User: The target is the bacterial ribonuclease VapC.

Target sequence: MPRMSARAFIDSNIVLYLLSADVTKADRAEAVIAAGGVVSVQVLNEVTNVARRKLRMAWAETDELIAGLRSACAVEPLTLQTHDTGRRLAARYGLSVYAAMIASAALLAGCDRLFSEDMQHGLLLDRQLRVCNPFIAPS

Starting minibinder: NKVQEYKDNYFNLARRREAAVANFEEVYEALQAARAAGGSPANREEVEELEEALSLATAIVQLLHWRMGLTLVFLAEEIERRRATGEPN

Predicted starting complex, target first:
Amino acid sequence: MPRMSARAFIDSNIVLYLLSADVTKADRAEAVIAAGGVVSVQVLNEVTNVARRKLRMAWAETDELIAGLRSACAVEPLTLQTHDTGRRLAARYGLSVYAAMIASAALLAGCDRLFSEDMQHGLLLDRQLRVCNPFIAPS
Amino acid sequence: NKVQEYKDNYFNLARRREAAVANFEEVYEALQAARAAGGSPANREEVEELEEALSLATAIVQLLHWRMGLTLVFLAEEIERRRATGEPN
């Protein structure tokens, strides 16, 4: 059993690499997800959209993919508090609104790490949440 | 070339899936043994930990199976792209 019950939040783009033809990034995304973690409901929405629109997966296949992600990860709901906290983070740290909403969900889930490619590696948000880019060594 | 990369990746994923299935079976057996050992409050945390481990082991097998299927799609697309452009494999 991993001793790290400290929860890592996984950004949408990391999860979406599972569906990518880039083998190296897909392998790394798989490893991040296999260690367990937390995703927002928005990640499930984005994966569903990519599966349906870009990969043209049937609903049965899409449902199986989503069930698999939910088996590997805890899911953080999106609430008004998520949105309000997200706007504060966007303003304070100069983050895009999308990035700020993900960071907000990670903070509210009690995570101490956020796996993301889109935010600066090493960024510390609210003295609590450290952004980690899993595609930069050392991983 | 990408054709060879996708072929290699398919077989690598298949090997990893076999290992993941073996791990799933090990966790499944441990969970059944823990459930059979009794309903003491002390055993409940172990059962819960094993249930979480089984959920994760299941997800890994499914993800590897899914990635193998996608790799075959990408391989077929790359073979067709090379045929259409005249690029050799």

All structures and binding effects discussed here are computed predictions, not measurements. What does I60L+F74W do in the first trial?

Reply: It outperforms the start in silico and becomes the baseline. On binder helix 2, Leu60 rests against the target's Glu30, whereas Ile60 met Ala34. Trp74 keeps phenylalanine's contacts with target Ser20 and Ala21, and its larger ring also reaches Leu19. Either substitution could be responsible.

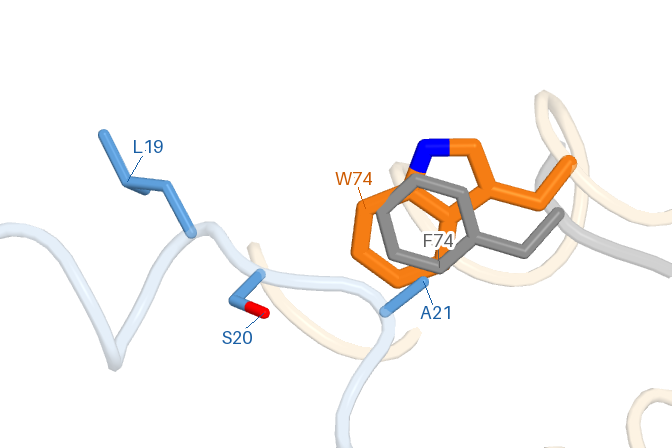
F74W beside target Leu19, Ser20 and Ala21, with the old side chain gray, the new one orange and target residues blue. The close-ups each come from a single predicted structure, whose polar contacts are dashed; the text counts only contacts that most of the models share.

User: What about E52V?

Reply: This is a predicted gain, and it joins the baseline. Glutamate and valine both only graze the target's Arg3 from helix 2, so the contacts don't explain the improvement.

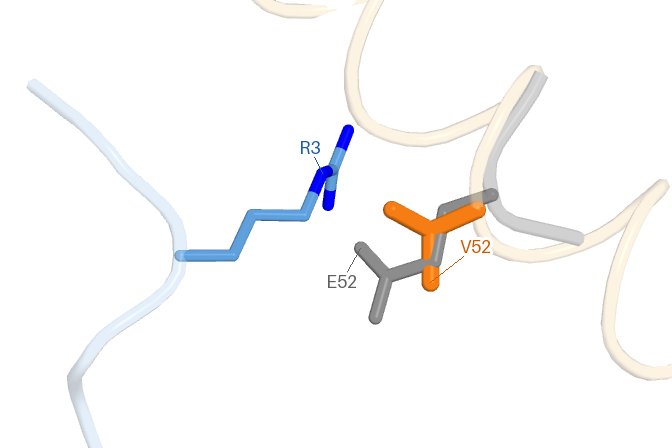
E52V near target Arg3.

User: How does R16M fare?

Reply: It underperforms badly in silico and is dropped. Arg16, on binder helix 1, forms salt bridges with target Asp27 and Glu30. With methionine, the binder cannot be placed reliably, probably because a neutral side chain cannot pair with those acids.

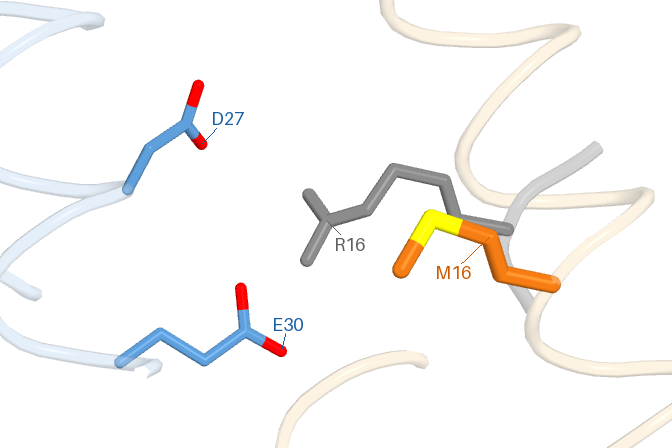
R16M with target Asp27 and Glu30.

User: And E48Q+L64Y?

Reply: A large predicted loss, so the baseline stands. On helix 2, Glu48 only brushes target Arg3, while Leu64 lies against target Glu30. The variant has no dependable binding pose. Tyrosine may be too bulky here, though its effect isn't isolated.

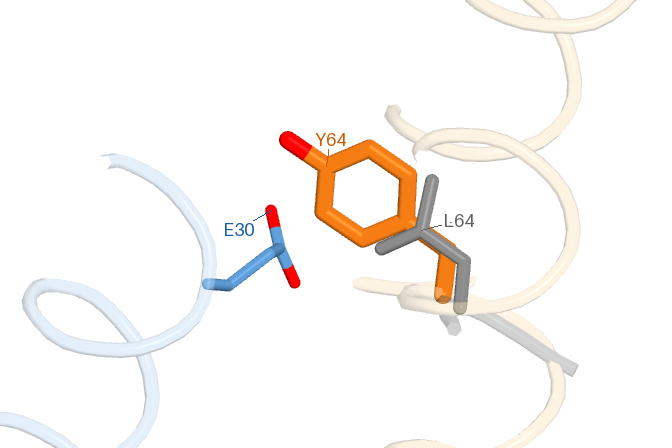
L64Y overlaid on the earlier design's pose, beside target Glu30.

User: What happens with W66N+W74A?

Reply: The pair underperforms in silico and isn't kept. Binder Trp66 covers target Met57, Glu61, Glu64 and Leu65, of which asparagine retains only Leu65. Ala74 gives up tryptophan's hold on target Leu19, Ser20 and Ala21. Losing either ring from helix 2 could account for the result.

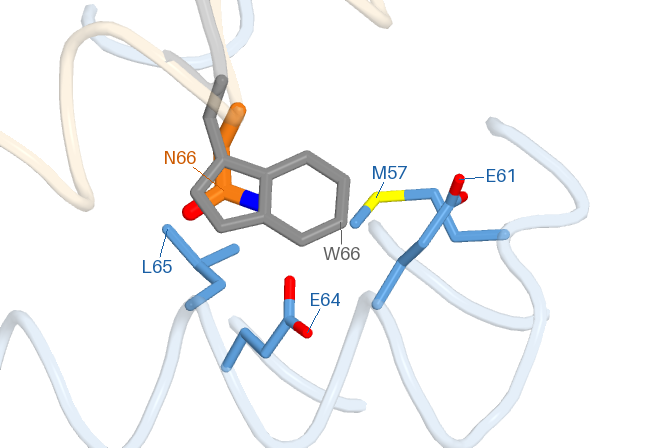
W66N with target Met57, Glu61, Glu64 and Leu65.

User: What does L50G+L70Y do?

Reply: It brings a large predicted loss and is discarded. Binder Leu70 touches target Leu19 and Leu55; tyrosine keeps only Leu19, and binder Arg16 loses its salt bridge to target Asp27. Position 50 makes no lasting contact either way, but glycine may destabilize helix 2, so both substitutions are suspects.

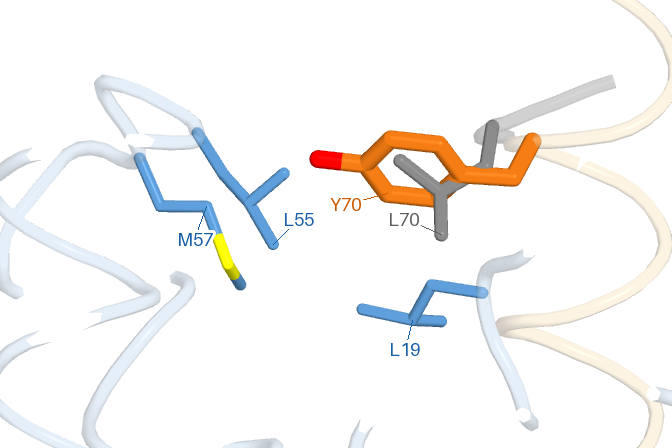
L70Y with target Leu19, Leu55 and Met57.

User: How about A59E+L70R?

Reply: It underperforms the baseline by a wide margin in silico. Binder Ala59 sits against target Ser71 and Ala72, and Leu70 against target Leu19 and Leu55. The variant yields no trustworthy pose, plausibly because long, charged side chains suit these mostly nonpolar spots poorly.

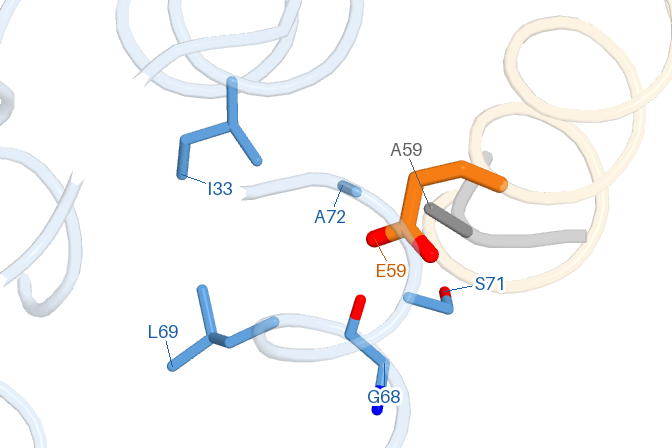
A59E with target Ile33, Gly68, Leu69, Ser71 and Ala72.

User: And Q62L?

Reply: That gives a predicted gain and is carried forward. From helix 2, glutamine touches target Gly68, while leucine covers Ala67 too. Such small residues leave a shallow patch on the target helix that probably suits a nonpolar side chain. Binder Leu63 also shifts from target Leu18 to Gly68.

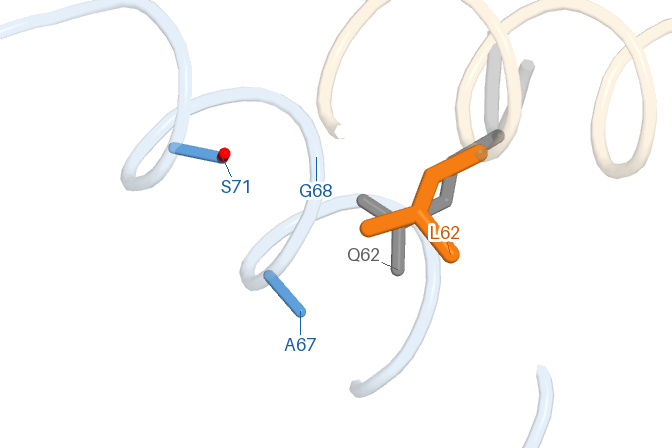
Q62L with target Ala67, Gly68 and Ser71.

User: What comes of E48D+L56Y?

Reply: The predicted loss is large, and neither is kept. Position 48 has no stable target contact before or after. Leu56, on helix 2, nestles against target Ala35 and Ala72, whereas tyrosine meets the loop residue Gly36 instead. That suggests the ring fits poorly, although this trial doesn't separate the two.

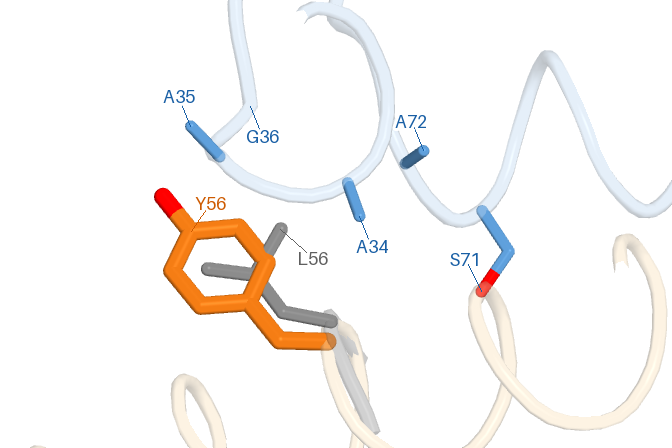
L56Y with target Ala34, Ala35, Gly36, Ser71 and Ala72.

User: What about R67Y+L70H?

Reply: It underperforms severely in silico, leaving the baseline unchanged. On helix 2, Arg67 touches target Ala26 and forms salt bridges with Asp27 and Glu30, while Leu70 contacts target Leu19. No convincing pose emerges for the variant, perhaps because charge pairing and nonpolar packing suffer together.

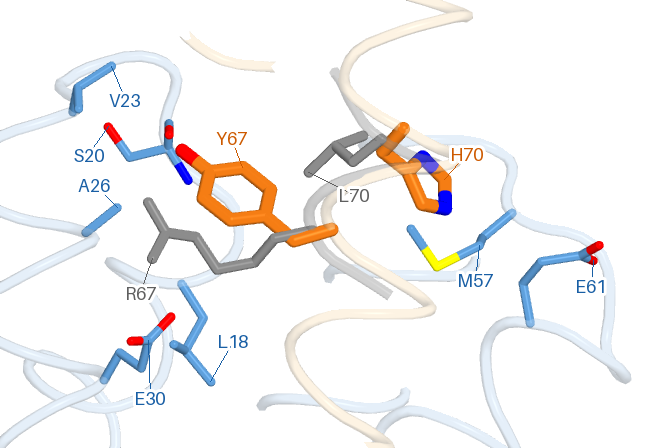
R67Y+L70H overlaid on the earlier design's pose, with target Leu18, Ser20, Val23, Ala26, Glu30, Met57 and Glu61.

User: How does the reversal V52E turn out?

Reply: As a large predicted loss, so Val52 stays. Valine has no persistent target contact in this baseline, while glutamate forms a salt bridge with target Arg3. Elsewhere, binder Leu63 leaves target Gly68, and binder Trp66 loses a hydrogen bond to the backbone of target Glu61. The cause is unclear, but an added salt bridge doesn't guarantee improvement.

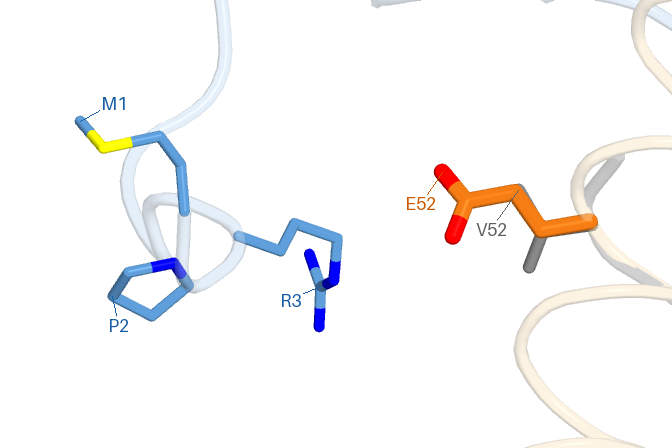
V52E with target Met1, Pro2 and Arg3.

User: What does L56H do?

Reply: It underperforms heavily in silico and is set aside. Histidine touches target Ala35 and hydrogen-bonds to its backbone, but lacks leucine's contact with Ala72. Binder Ser55 also loses its hydrogen bond to target Ser71. Spanning both target helices seems to matter more than the new polar contact.

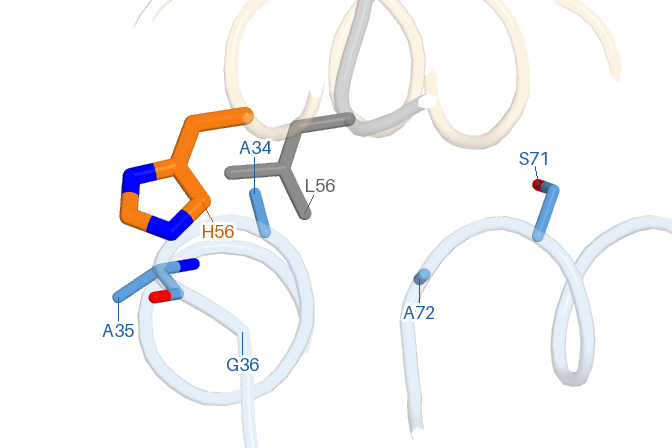
L56H with target Ala34, Ala35, Gly36, Ser71 and Ala72.

User: And L56P?

Reply: Another large predicted loss, so leucine remains. Proline abandons target Ala35 and Ala72 and only skims Ala34, while binder Ala59 loses target Ser71. Besides having less reach, proline may distort helix 2.

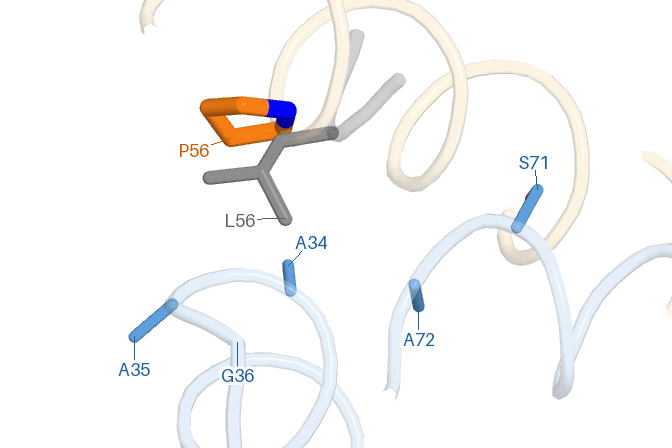
L56P with target Ala34, Ala35, Gly36, Ser71 and Ala72.

User: What about L56H+L62M?

Reply: In silico, it greatly underperforms the baseline. Histidine again holds target Ala35 without Ala72, and Met62 keeps target Gly68 but loses Ala67. Since L56H alone is already very costly, methionine's own effect is hard to judge.

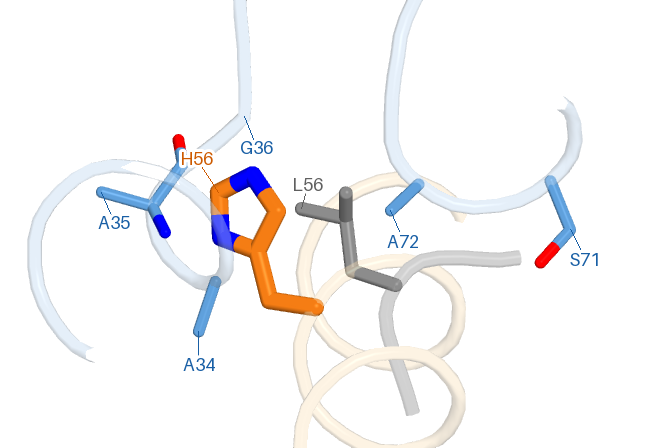
L56H among target Ala34, Ala35, Gly36, Ser71 and Ala72.

User: How does W66T fare?

Reply: It outperforms the baseline in silico and is adopted. Tryptophan touches target Leu18, Leu19, Met57 and Leu65 and hydrogen-bonds to the backbone of Glu61; threonine touches only Leu65. However, binder Thr58, Leu62 and Leu63 pick up target Ser71, Glu64 and Leu18, respectively, so the smaller residue may let helix 2 settle better. The earlier W66N+W74A loss may therefore reflect losing Trp74, or asparagine being a poorer substitute.

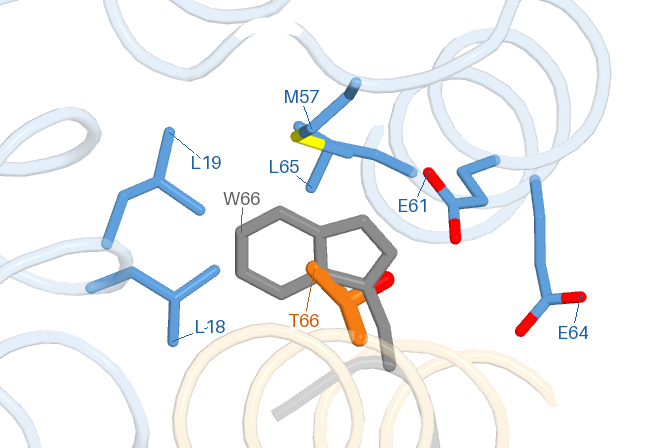
W66T with target Leu18, Leu19, Met57, Glu61, Glu64 and Leu65.

User: And P41E+E46R?

Reply: The prediction is essentially level, and the baseline stays. Neither helix 2 position engages the target consistently before or after, which fits that result.

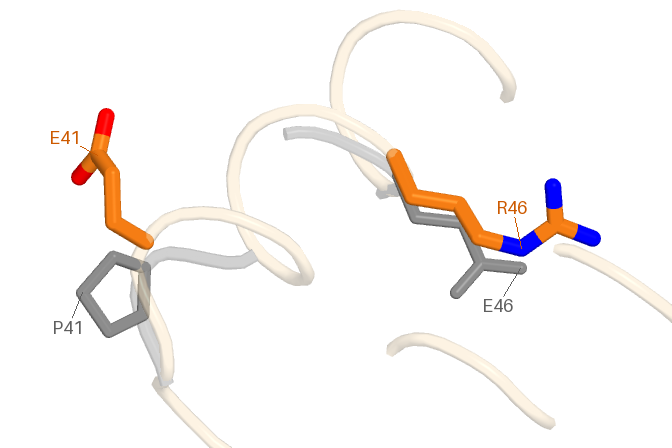
P41E+E46R, with no target residue close enough to draw.

User: What happens with L56F+W74T?

Reply: A large predicted loss, and the pair is rejected. It replaces both the leucine on target Ala35 and Ala72 and the tryptophan on target Leu19, Ser20 and Ala21, leaving the binder's placement uncertain. Crowding at 56, lost coverage at 74, or both could be responsible.

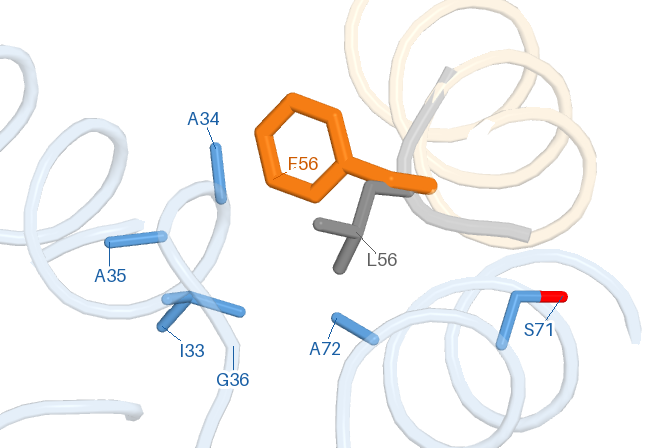
L56F overlaid on the earlier design's pose, with target Ile33, Ala34, Ala35, Gly36, Ser71 and Ala72.

User: Which design is best overall?

Reply: The one carrying E52V+I60L+Q62L+W66T+F74W. It far outperforms the start in silico, and its interface is predicted with confidence.

Final sequence: NKVQEYKDNYFNLARRREAAVANFEEVYEALQAARAAGGSPANREEVEELEVALSLATALVLLLHTRMGLTLVWLAEEIERRRATGEPN

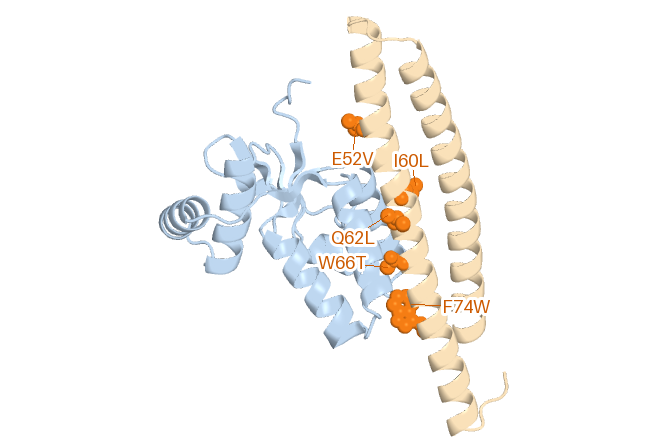
The final complex, with the target pale blue, the binder pale orange and side chains that differ from the start as orange spheres.

User: What does this target want from a binder?

Reply: The predictions favor arginines at binder positions 16 and 67, paired with target Asp27 and Glu30, beside a largely nonpolar face on helix 2. On that face, Leu56 spans target Ala35 and Ala72, small Ala59 fits against target Ser71 and Ala72, and Leu62 covers target Ala67 and Gly68. Leucines at 60, 63, 64 and 70 extend the packing, and Trp74 lies over target Leu19 through Ala21. Threonine is preferred to tryptophan at 66, and valine to glutamate at 52.

The clearest things to avoid, by these predictions, are losing Arg16, restoring Glu52, and putting histidine or proline at 56. Aromatic rings at 56, 64, 67 or 70, charges at 59 or 70, and small residues at 74 also look unfavorable, though that evidence comes only from paired substitutions.